Designing a minibinder against Electrophorus FAM72B

A tyrosine on a cysteine-rich loop marked one side of the binding site on this target, family with sequence similarity 72 member B from Electrophorus. A 65-residue minibinder lay against that loop and the neighboring strands. All structures and binding outcomes here came from computer prediction rather than measurement.

Target sequence: MSTSSFKNKCVSQVNCVYCDSLLCTRGMKAVLLADTEIELFSTDLPPNRTVDFVAGCYSTESCKCKLRDIACLKCGNIVGYHVVAPCKPCLLSCNNGHFWMFNSEAVSTVNRLDASGLNLLLWGDLPELEGSEDESPDSLSEEEYLR

Starting binder: QSIEEQFRRMSPEQRRLFLRILARQPGLSREQIRRILQRLLGDTPMRRLRRRIRRGGGSPFARAR

Every edit was made in the binder, and each mutant was built from and compared with the running best.

1. The binder with R to L at position 16 and R to N at position 54 was predicted to outbind the starting design. On helix 2, L16 rested against target Y18, which arginine had only grazed. On helix 4, N54 traded a salt bridge with target E61 for a hydrogen bond to its backbone. Either could have helped, and both were carried forward.

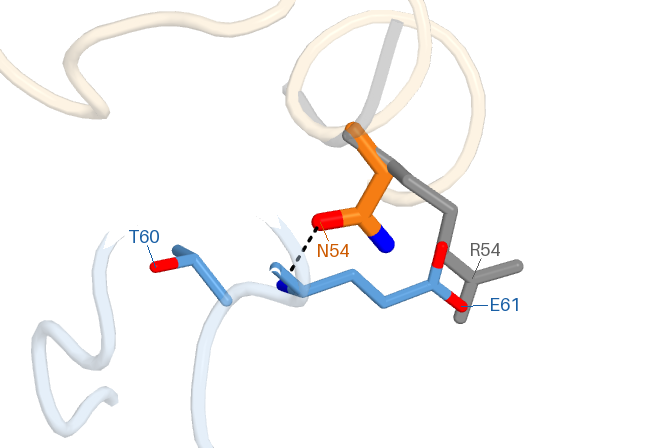
R to N at position 54 near target T60 and E61, with the old side chain gray, the new one orange and target residues blue. Each close-up shows one of several predicted models, with close polar atoms joined by dashes; the description keeps to bonds found in a majority of the models.

2. The predicted effect of F to A at position 61 and A to F at position 62 was severely detrimental. The binder's loop residue F61 had nestled among target V83, P86, C90 and F99. Emptying that hydrophobic pocket or crowding the adjacent strand might explain the loss, but the mutant could not be placed reliably.

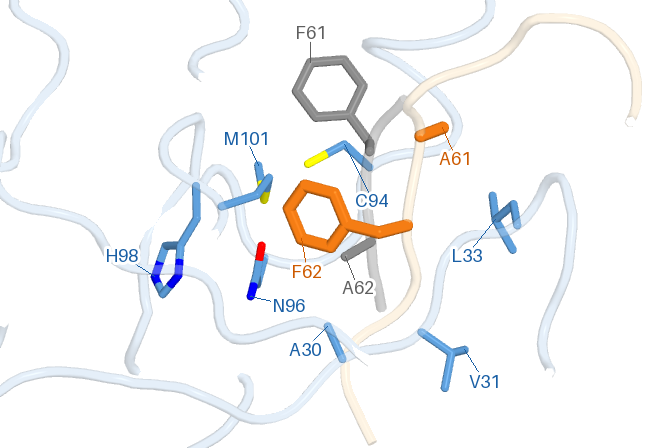
F to A at position 61 and A to F at position 62, near target V31, L33 and M101.

3. Once R to Y at position 52 and A to S at position 62 were made, the modelled interaction was undermined. On helix 4, Y52 still touched target I38 but lost the salt bridges to D35 and E37, the likelier cause. Binder S62, like alanine, only brushed the target.

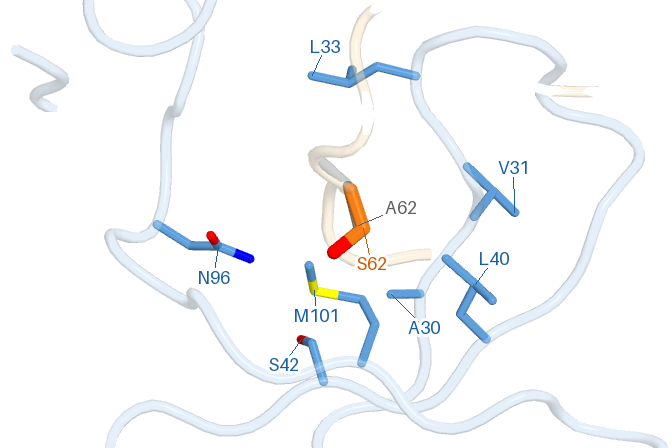
A to S at position 62, near target V31, S42 and N96.

4. Introducing I to N at position 53 and F to V at position 61 sharply decreased predicted affinity and left the binder's placement uncertain. I53, on helix 4, had covered target L32 and Y81. Two hydrophobic contacts were disturbed together, so neither edit could be blamed alone.

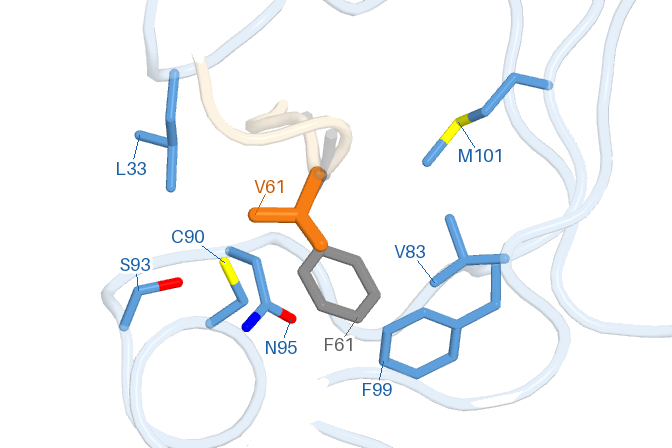
F to V at position 61, near target V83, C90 and F99.

5. With R to K at position 20, the target was predicted to be held more tightly. This helix 2 lysine stayed against target Y18 but gave up arginine's hydrogen bond to the V17 backbone and salt bridge with D20. The contacts did not explain the gain. K20 joined the running best.

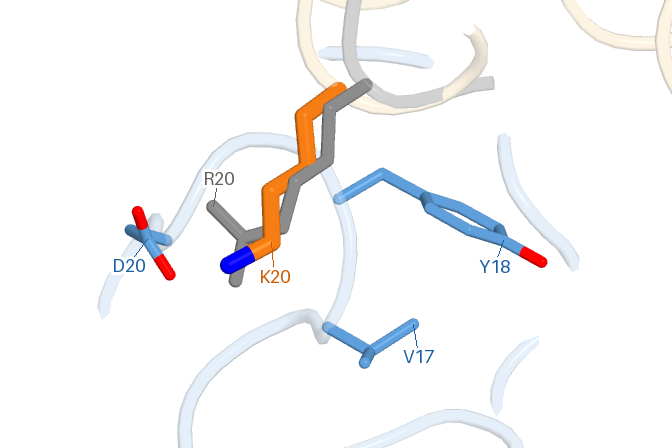
R to K at position 20, near target V17, Y18 and D20.

6. For R to L at position 30, the computed binding verdict was unfavorable. On helix 3, arginine had lain along target L73 to G76, hydrogen-bonding to the L73 backbone and pairing with D52. Leucine, perhaps too short, made no lasting contact, and helix 2 slipped off target Y18.

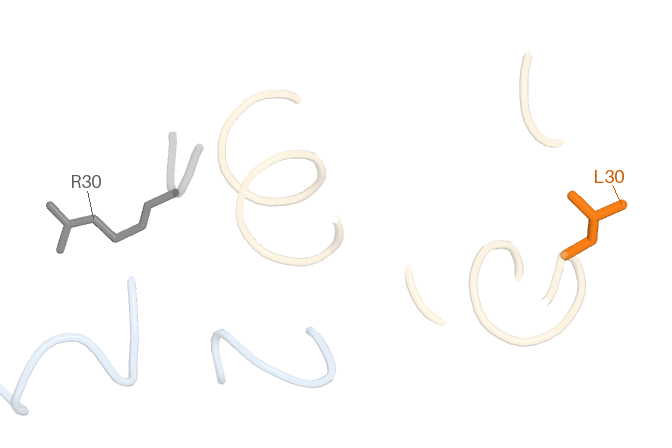
R to L at position 30, with the old binder overlaid on the new pose and no target residue close enough to draw.

7. The binder with R to M at position 24 and L to V at position 41 underperformed the running best in the prediction. Methionine on helix 2 could not reproduce arginine's salt bridge with target D20 or hydrogen bond to the C19 backbone. That probably mattered more than losing binder L41's faint contact with target Y18.

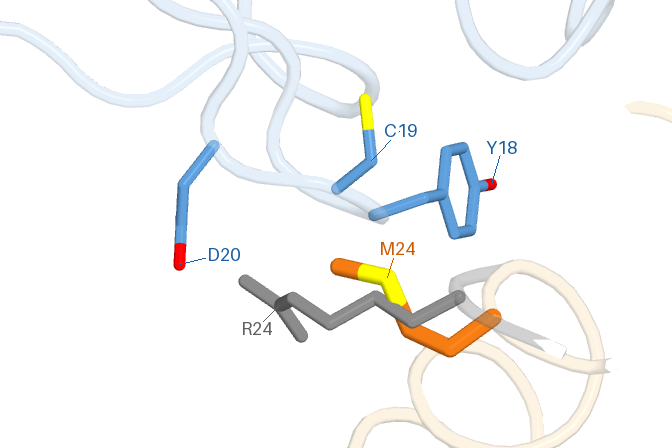
R to M at position 24, near target Y18, C19 and D20.

8. The effect of L to K at position 16 and P to V at position 45 on modelled binding was strongly detrimental. Binder K16 left target Y18, as did its helix 2 neighbors, suggesting that the ring preferred a nonpolar partner. On helix 4, V45 also lost proline's backbone hydrogen bond to target N103 and loosened from E105.

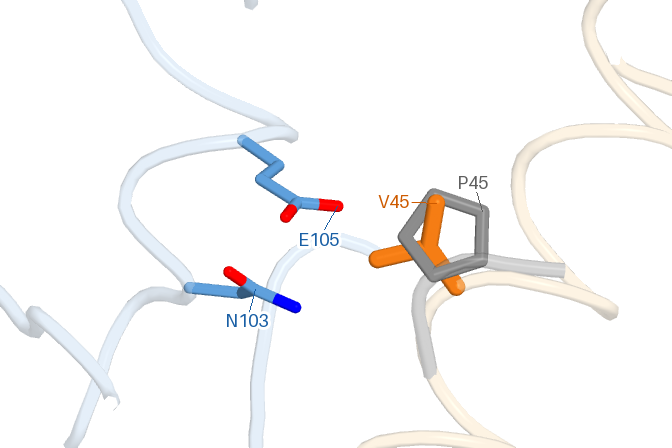
P to V at position 45, near target N103 and E105.

9. Once F to L at position 61 was made, the predicted interaction was weakened. Leucine kept the backbone hydrogen bond with target L33 and most pocket contacts, but no longer reached P86. This single edit suggested that the pocket rewarded the size of an aromatic ring as well as hydrophobicity.

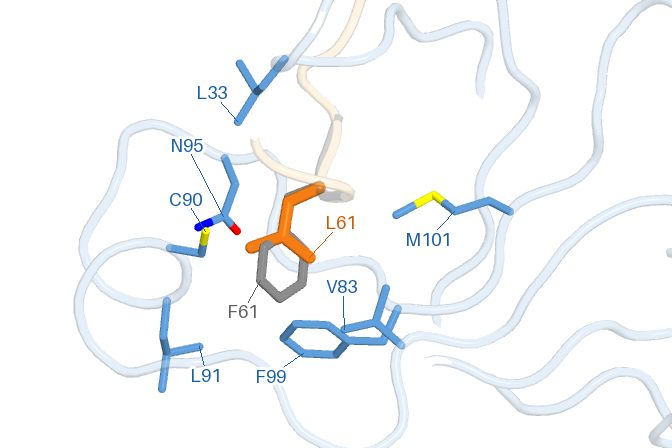
F to L at position 61, near target L33, V83, C90 and F99.

10. Introducing R to E at position 52 and I to V at position 53 decreased the computed affinity. Binder E52 lost the salt bridges and set a negative charge beside target D35. Binder V53 still touched target L32 and Y81, making the charge reversal the more plausible cause.

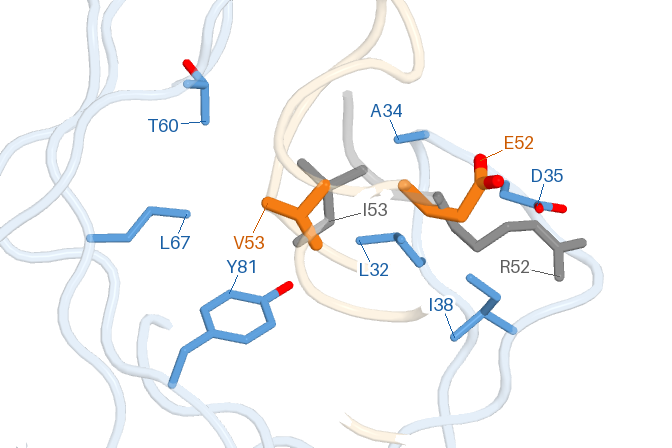
R to E at position 52 and I to V at position 53, near target L32, D35, I38 and Y81.

11. With L to A at position 19 and R to Q at position 52, the target was predicted to be held far more weakly. Binder A19 still met target Y18, though with less surface to offer. Neutral Q52 kept target I38 but not the salt bridges, again pointing to positive charge here, although neither edit was tested alone.

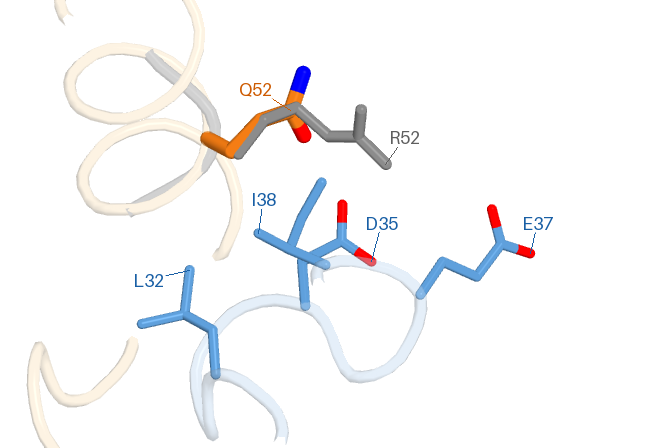
R to Q at position 52, near target D35, E37 and I38.

12. For L to T at position 37 and A to P at position 64, the predicted verdict was strongly favorable. On helix 3, T37 gave up target Y18 but added a hydrogen bond to N77. In the binder's strand, P64 kept alanine's contacts with target F6, K9 and M28, gained N96, and may have stiffened the backbone. Their contributions could not be separated, and both were carried forward.

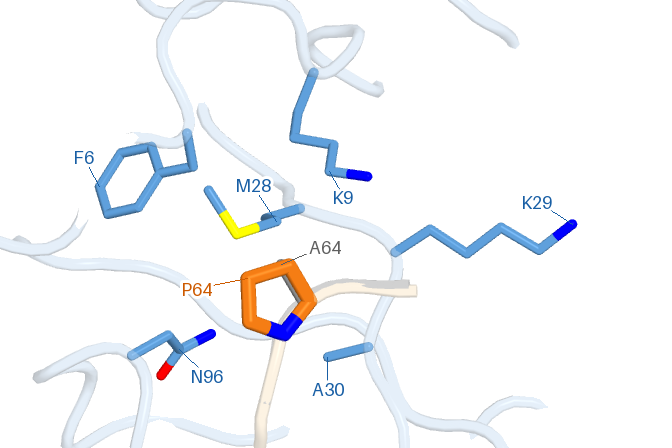
A to P at position 64, near target F6, K9, M28 and N96.

13. The binder with G to A at position 56 and R to A at position 63 roughly matched the running best in predicted binding. G56, on helix 4, had scarcely met the target. Binder A63 lost side-chain contact with target V31 and L33 but kept its backbone hydrogen bond with V31, apparently the more important interaction. Neither edit was kept.

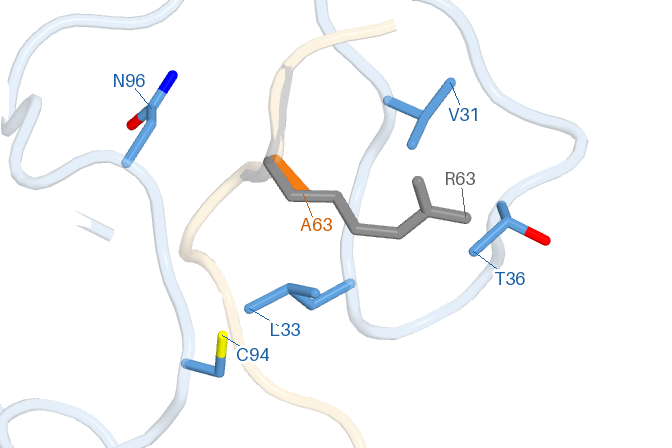
R to A at position 63, near target V31 and L33.

14. The effect of R to M at position 30 and A to Q at position 62 on computed binding was about neutral. Binder M30 lost a hydrogen bond but, unlike leucine, still lay along target L73 to G76. Binder Q62 reached target M101 and hydrogen-bonded with N95, N96 and H98. Gains and losses may have cancelled, and the running best stood.

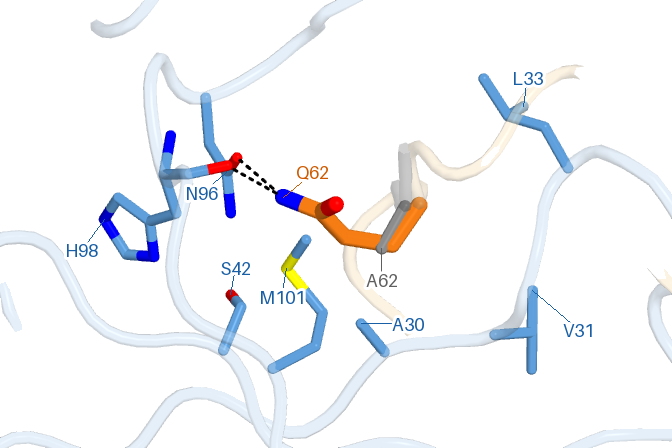
A to Q at position 62, near target N96, H98 and M101.

15. Once A to E at position 23 and N to R at position 54 were made, the modelled interaction was badly undermined, with no trustworthy binding arrangement. A23, on helix 2, had sat against target Y18 and C75, where a larger, charged residue might not fit. R54 had allowed a defined complex in the starting design, making E23 the stronger suspect.

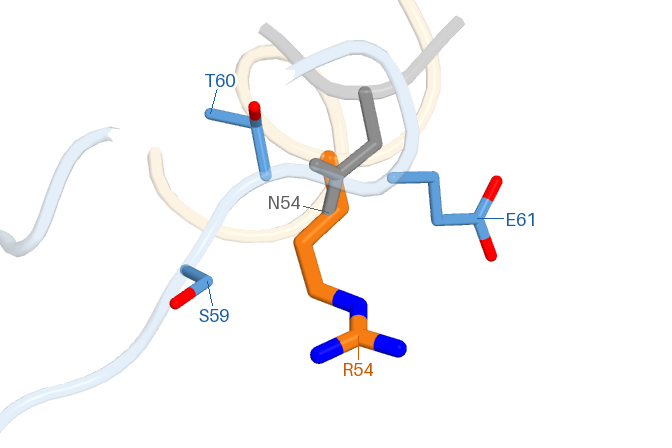
N to R at position 54, near target T60 and E61.

16. Introducing L to A at position 41 and R to K at position 50 greatly decreased predicted affinity. On helix 4, K50 kept the salt bridge with target D69 but lost the hydrogen bond to Y58. Binder A41 lost leucine's light touch on target Y18, and much of helix 2 left that ring. Either edit could have been responsible.

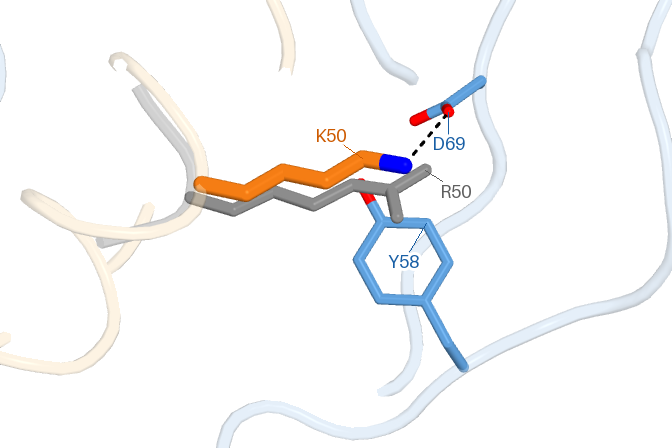
R to K at position 50, near target Y58 and D69.

17. With R to I at position 50, the target was expected to be held much more weakly. Isoleucine still touched target Y58 but could neither hydrogen-bond to it nor pair with D69, and helix 2 shifted away from target Y18. Arginine's polar tip thus seemed to help anchor the whole binder.

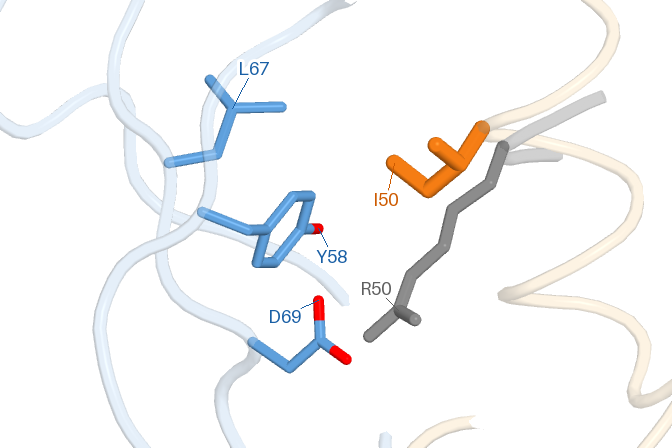
R to I at position 50, near target Y58, L67 and D69.

18. For L to Q at position 49 and I to V at position 53, the modelled verdict was strongly unfavorable. On helix 4, L49 had lain against target L40, Y81 and N103, while polar glutamine found no stable partner, probably the larger loss. Binder V53 kept target Y81 but exchanged L32 for I38.

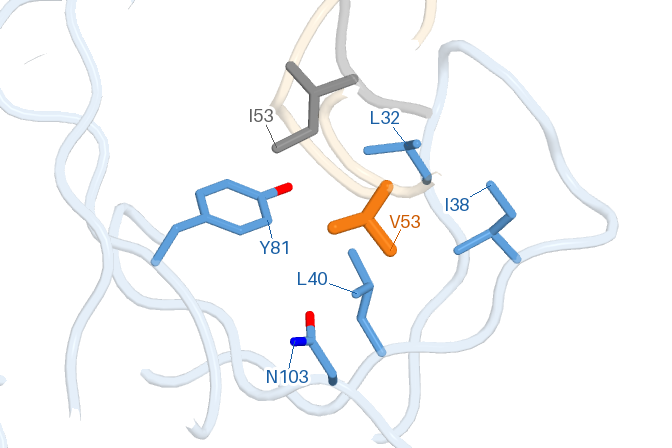
I to V at position 53, with the old binder overlaid on the new pose, near target L32, I38 and Y81.

The overall best was mutant 12, carrying L16, K20, T37, N54 and P64. It was predicted to bind far better than the starting design, with a confidently modelled interface.

Final binder: QSIEEQFRRMSPEQRLLFLKILARQPGLSREQIRRITQRLLGDTPMRRLRRRINRGGGSPFARPR

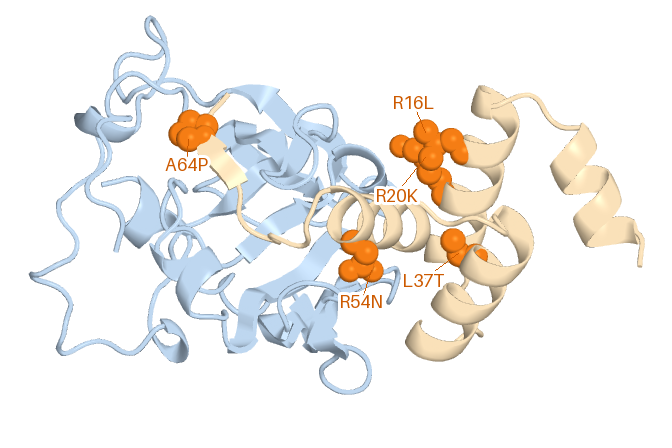
The final complex, with the target pale blue, the binder pale orange and side chains that differ from the start as orange spheres.

The predictions favored a binder with phenylalanine at position 61, in the pocket around target V83, P86 and F99, and hydrophobic L49 and I53 against target Y81. They favored arginine at position 50 for target Y58 and D69, at 52 for D35 and E37, and probably at 24 for D20. Target Y18 was best covered by binder L16, L19, K20 and a small A23. Position 30 appeared to need a long side chain, while position 63 served mainly through its backbone. T37 with P64, and N54 with L16, were supported only as pairs. The changes to avoid were shrinking F61, removing R50 or the positive charge at 52 and, on the less certain evidence of paired edits, putting polar or charged residues at 16, 23, 49 or 53.